The surface that the binder covered on its target, a DUF3850 domain-containing protein from Bacillota, combined a patch of hydrophobic side chains with several charged residues, most of them acidic. The binder was a helical minibinder of 84 residues. All structures and changes in binding were predicted by computer, and none was measured at the bench.

Target sequence: MISVKGDDFKMAEHTRHKLKIKEDFANAIITGDKNFEIRKNDRGFQRGDLIEFVVVDDKGVAHHHEIDEYIYKINYVMNGYGLKNGYVVFGIEDVFK

Starting binder sequence: QEEYDRALKAAVRGTLAEFGAQTMREVPTAVAKVVKFNKQVSLFVLQLFEELDLTEEQKEQVRAVGREEKARFRAAVAEAAANQ

The predicted pose of the binder on its target:
Amino acid sequence: MISVKGDDFKMAEHTRHKLKIKEDFANAIITGDKNFEIRKNDRGFQRGDLIEFVVVDDKGVAHHHEIDEYIYKINYVMNGYGLKNGYVVFGIEDVFK
Amino acid sequence: QEEYDRALKAAVRGTLAEFGAQTMREVPTAVAKVVKFNKQVSLFVLQLFEELDLTEEQKEQVRAVGREEKARFRAAVAEAAANQ
């Protein structure tokens, strides 16, 4: 297996974000039914940034999930249109599309 | 930034050479020798796309390999769940 330390190899001007997500949303992302997130933009989400998810329960406790093996890339970011100030919607796509 | 980019290209090329790729044309074949879909391979492919001068055709060949491996991973997950 090829092993590359992803934390030491950053794409230029892009960040990798680790985000908590509920299981139902993770399942929808895996199937392709959901390809977006709505988040407070406290991290400066940008097109080209990477997303990885950690599934958590209602108490915030992390659980293993299939999505642990996935990396997504932000392909679109928008705000406004009735979103609360400081929030964005961003689209995500799988590395392999 | 140019010095850092050169170091990254060298590291990526070294990894690909371990799997038999000496030219950009050979890159999709070398990626195919990775038999698992996982986070580390996905990150490596992202680095490939950023650091190497692959054509769009070559990038798509790599993506197709990855999609095939993802499908195998999802099938294995589904089979494991069915056997519990």

The starting design met the target with its second and third helices. On helix 2, L43, V45 and L46 together covered target L50, I71, V95 and F96, while K39 formed a salt bridge with target E52. On helix 3, R63 and R67 lay against target F96, and K70 and R74 paired with target D94 and E66, respectively. This design served as the first lead.

The mutant N38H/L43I was expected to hurt binding. Histidine at binder position 38 only grazed target E69, as asparagine had. Isoleucine at 43 kept leucine's contact with target I71 but no longer reached R16. The binder also shifted, taking its F37 away from target E69, Y70 and F96. Neither substitution could be blamed individually, and both were dropped.

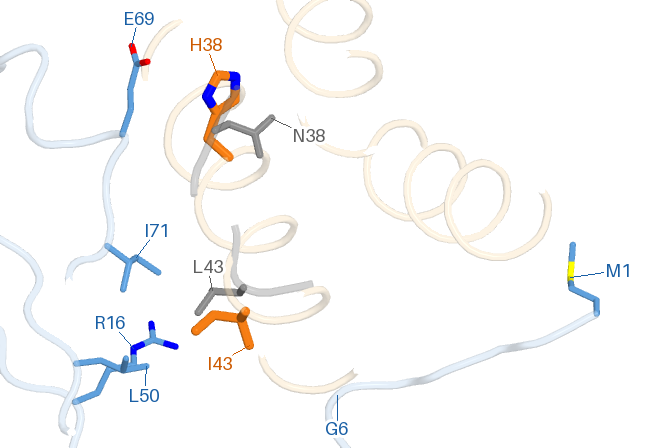
N38H/L43I is shown near target R16, L50, E69 and I71, with old side chains gray, new ones orange and target residues blue. The close-ups each come from a single predicted structure, whose polar contacts are dashed; only those that persist from model to model count as bonds in the text.

F44E/V45L was expected to hurt greatly. Binder V45 had rested on target V95 and F96, whereas F44 had no consistent partner on the target. The mutant could not be placed reliably, so its contacts were unknown. The larger leucine may have crowded the patch, or a charge at 44 may have disturbed the binder's own packing.

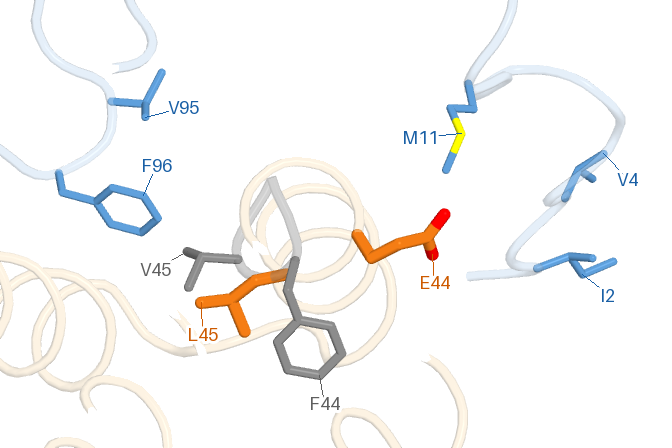
F44E/V45L is shown with target I2, V4, M11, V95 and F96.

A7L/L46I was expected to help greatly, and it became the current lead. Binder position 7, on helix 1, made no lasting target contact before or after, and isoleucine at 46 touched target L50 and V95 just as leucine had. The binder as a whole moved, however: its F37 left the target, V34 and V35 met target E69 and D68, and N38 gained a hydrogen bond to E69. The altered side-chain shapes may have seated helix 2 better, although the share of each substitution was unresolved.

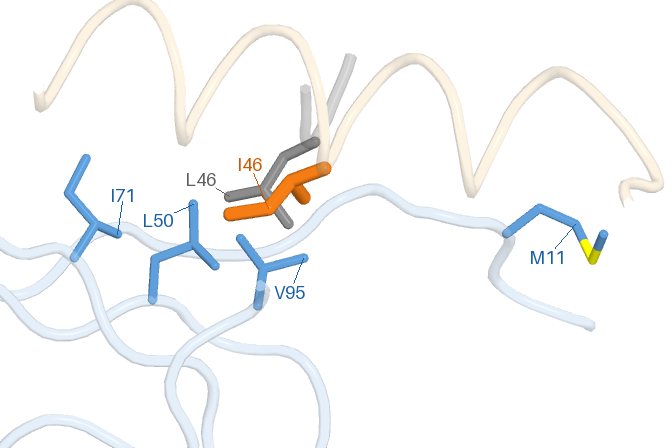
L46I is shown among target M11, L50, I71 and V95.

On this new background, K39R/R63Q was expected to hurt severely. Binder K39 had made a salt bridge to target E52 and a hydrogen bond to the backbone of D68. Binder R63 had bonded to the backbone of target V95 and leaned on F96, despite the nearby positive charge of K97. No dependable arrangement emerged for the mutant, suggesting that at least one of these interactions needed the original side chain's shape or reach.

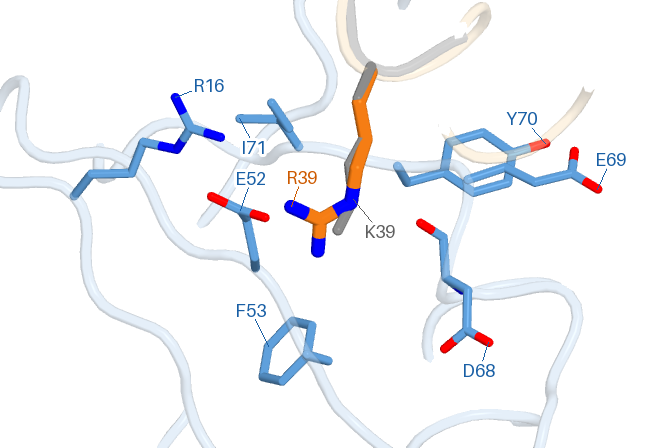
K39R is shown with target residues including E52, D68, E69 and I71.

The single substitution L43Y was expected to hurt. Tyrosine retained leucine's contacts with target R16 and I71, added L50, and formed hydrogen bonds to R16 and E52. Yet the binder shifted, and its V45 and F49 both lost target V95. Accommodating the ring apparently cost more in hydrophobic packing than the new bonds returned.

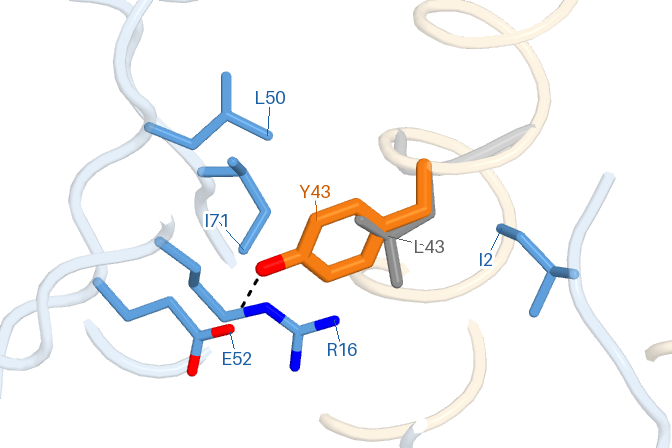
L43Y is shown beside target R16, L50, E52 and I71.

With N38S/I46Y, the change was expected to hurt binding. Serine still touched target E69 but lacked asparagine's hydrogen bond. Tyrosine at 46 kept target V95 and exchanged L50 for H14 and K73, while binder V45 and F49 again parted from V95. Either the missing bond or the bulky ring could have accounted for the decline.

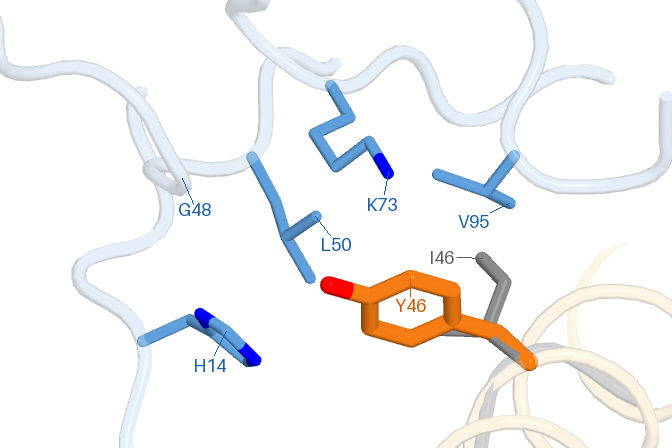
I46Y is shown with target H14, L50, K73 and V95.

L43Y/E50N was expected to hurt greatly. The tyrosine again lay against target R16, L50 and I71 and bonded to E52, and the same two contacts with V95 disappeared. Binder E50 had only brushed target H14, and its replacement touched A12. Because L43Y alone had done less damage, E50N seemed to add a penalty in this setting, perhaps by removing a useful negative charge.

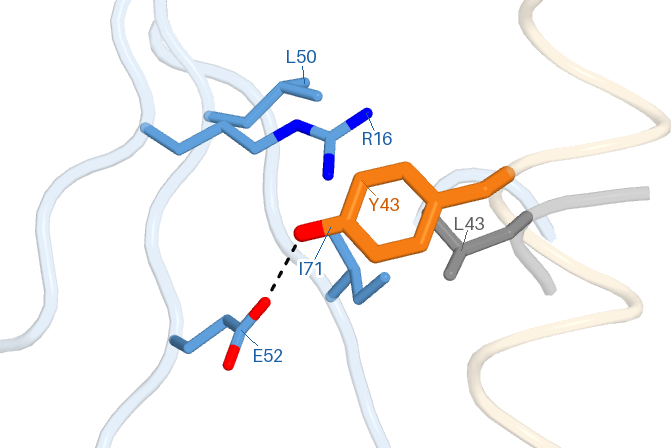
L43Y is shown against target R16, L50, E52 and I71.

V31P was expected to help, and the proline was carried forward in the current lead. Valine at this helix 2 position had touched target H64, whereas proline made no persistent target contact, so the contacts did not explain the gain. Proline restricts the backbone and is often accepted near the start of a helix, so it may have steadied the binder's shape.

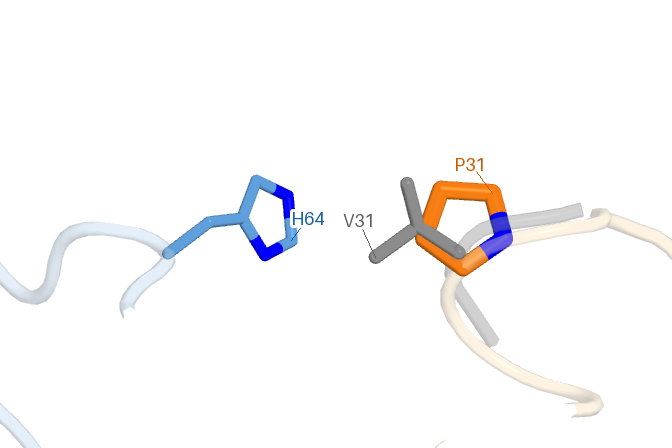
V31P is shown with target H64.

The pair V35A/R74L was expected to hurt by a wide margin. In the current lead, V35 sat against target D68 and E69, and R74 formed a salt bridge with E69. Neither replacement maintained contact with the target, and the binder moved, separating its V45 from target F96. Two holds on the same acidic helix had been removed at once, which probably loosened the interface.

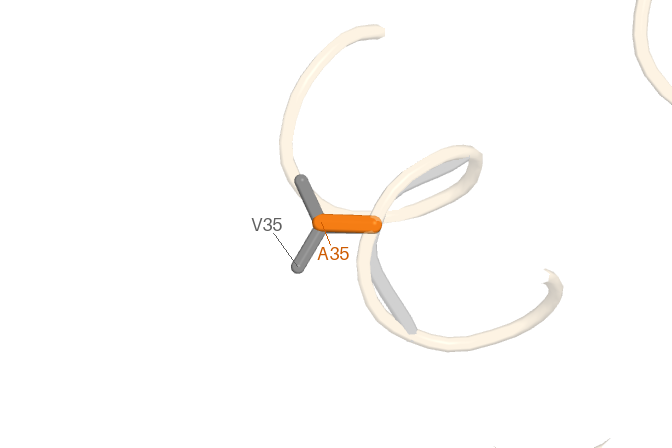
V35A is shown on the binder, with no target residue near enough to be drawn.

P31S/I46P was expected to hurt severely. Binder P31 had stood clear of the target, while I46 had rested on target V95, and the mutant had no trustworthy position in the complex. Proline within a helix removes a backbone hydrogen bond and tends to cause a kink. That made I46P the likelier cause, although it was not tested alone.

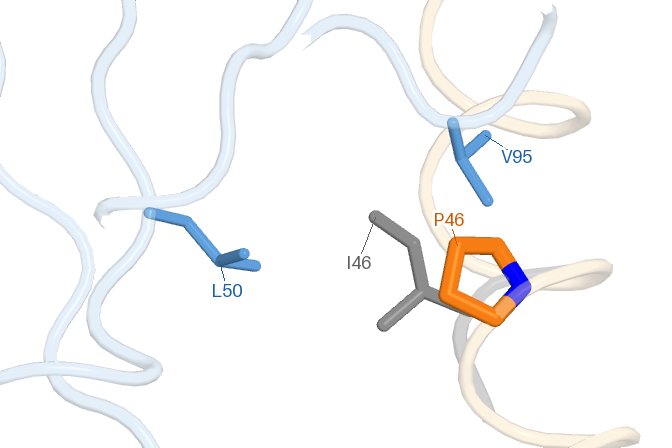
I46P is shown next to target L50 and V95.

By itself, R74Y was expected to hurt greatly. Arginine's salt bridge with target E69 gave way to a glancing contact from the neutral tyrosine. Together with the earlier mutant carrying leucine here, this suggested that helix 3 needed a positive charge opposite E69.

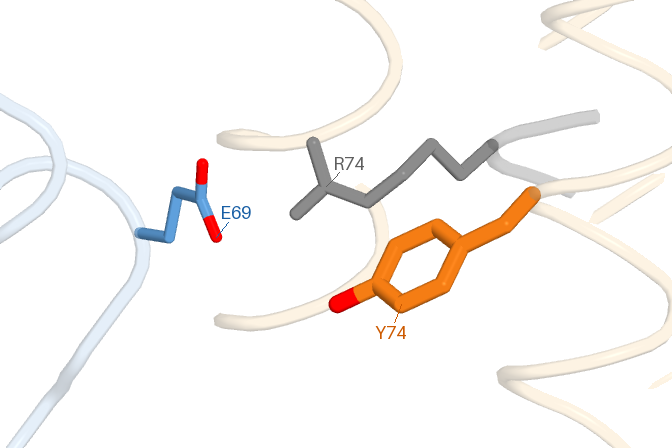
R74Y is shown with target E69.

For F49H/K70L, the substitutions were expected to hurt badly. Binder F49 had covered target V95, and K70 had lain against target F96. The mutant's contacts could not be established. A more polar histidine may have suited V95 poorly, or branched leucine may have failed to replace lysine's long, flexible chain against the aromatic ring.

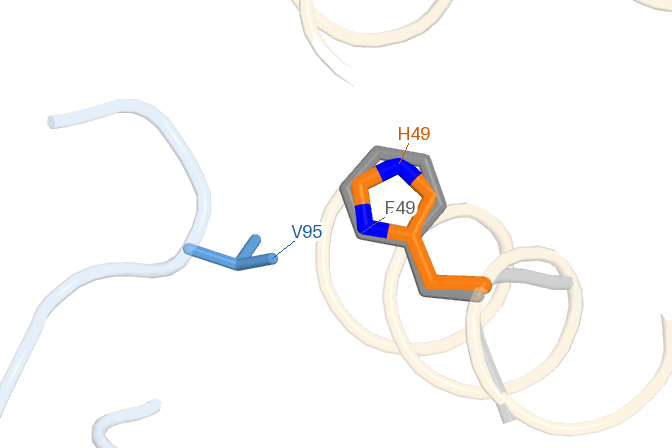
F49H is shown beside target V95.

F49M/G66M was expected to hurt greatly. It removed the binder's aromatic ring from target V95 and added a side chain on helix 3, where glycine had only just reached target F96. Again the binding geometry was uncertain. Methionine preserved hydrophobic character at 49, so the loss of ring shape or crowding at 66 offered plausible explanations.

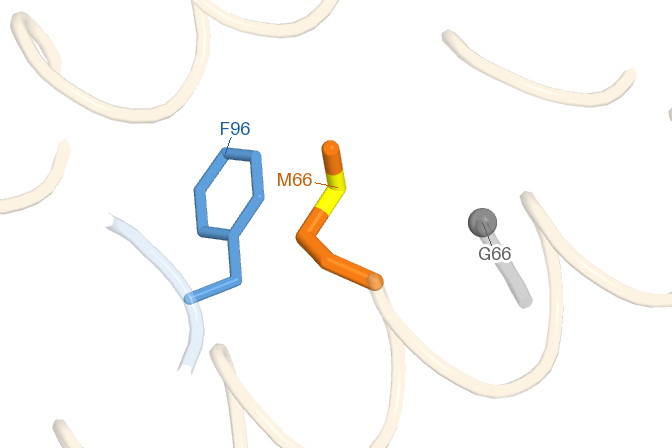
G66M is shown with target F96.

The substitution I46E was expected to hurt severely. Isoleucine had supplied a nonpolar partner for target V95, and with glutamate no convincing complex was predicted. Burying a carboxylate against hydrophobic side chains strips away its water at considerable cost, which nearby target K73 apparently could not offset.

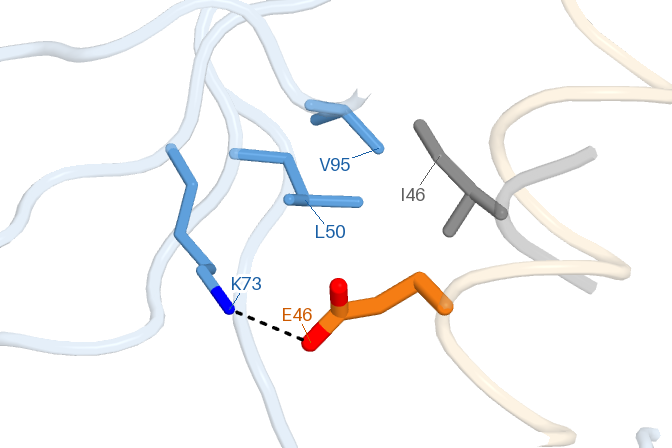
I46E is shown among target L50, K73 and V95.

L43V/Q47N was expected to help, and this mutant became the current lead. Valine preserved the contact with target I71. Glutamine at 47 had lacked a stable partner, but the shorter asparagine settled against target F9 and M11 and formed a hydrogen bond to H14. Binder I46 also gained target K73, and binder R67 gained F96. The new hold on the target's N-terminal loop was a reasonable explanation, though the smaller valine may have contributed.

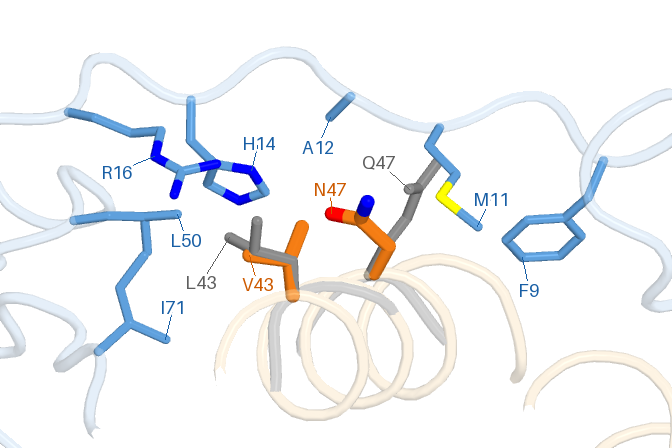
L43V/Q47N is shown with target residues including F9, M11, H14 and I71.

N38K/L48Y was expected to hurt greatly. Lysine exchanged asparagine's hydrogen bond to target E69 for a salt bridge. Tyrosine kept leucine's contact with target F9 and added a hydrogen bond to the backbone of V4. These interactions looked favorable and did not account for the result, and neither substitution was kept.

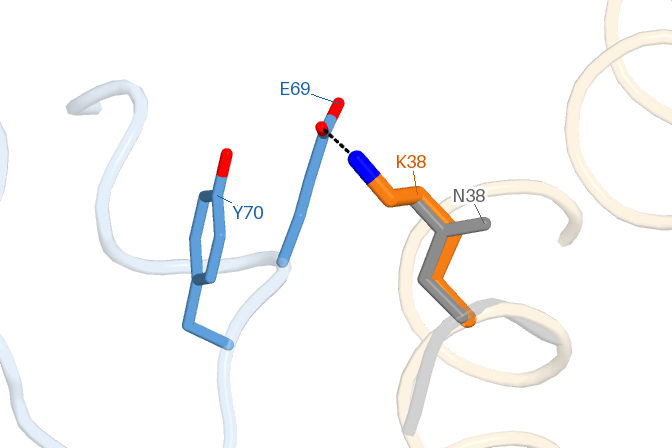
N38K is shown near target E69 and Y70.

The best design overall carried A7L/V31P/L43V/L46I/Q47N. It was predicted to bind far better than the starting design, with a confidently modelled interface.

Final binder sequence: QEEYDRLLKAAVRGTLAEFGAQTMREVPTAPAKVVKFNKQVSVFVINLFEELDLTEEQKEQVRAVGREEKARFRAAVAEAAANQ

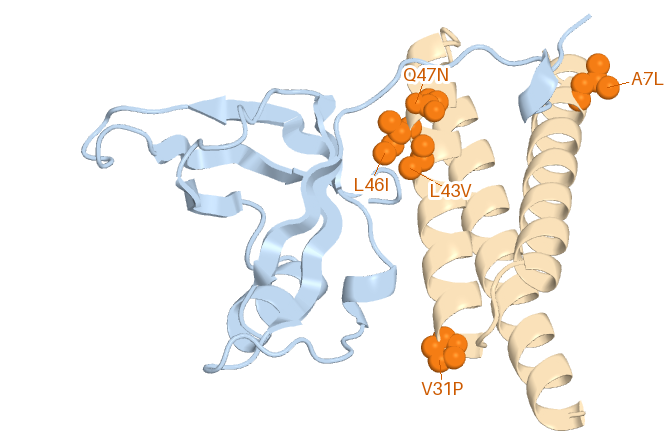
The final complex is shown with the target pale blue, the binder pale orange and the side chains that differ from the start as orange spheres.

On this target, the predictions favored a binder that surrounded V95 and F96 with nonpolar surface. Binder V41, V45, I46 and F49 supplied it from helix 2, supported by the long side chains of R63, R67 and K70, with both arginines bonding to the target backbone. The best design had modest aliphatic residues at 43 and 46. Around this center, the predictions favored matched polar partners: binder K39 with target E52, N38 and R74 with target E69, and E50 with target H14 and K73. Binder N47 and L48, along with helix 1, extended the interface over the target's N-terminal region.

The clearest things to avoid, each shown by a single substitution, were tyrosine at binder position 43, a negative charge at 46 and loss of the arginine at 74. Paired substitutions also cautioned, less directly, against proline or tyrosine at 46 and against replacing N38 or F49. Added hydrogen bonds did not by themselves improve predicted binding, particularly when packing on target V95 was lost in exchange.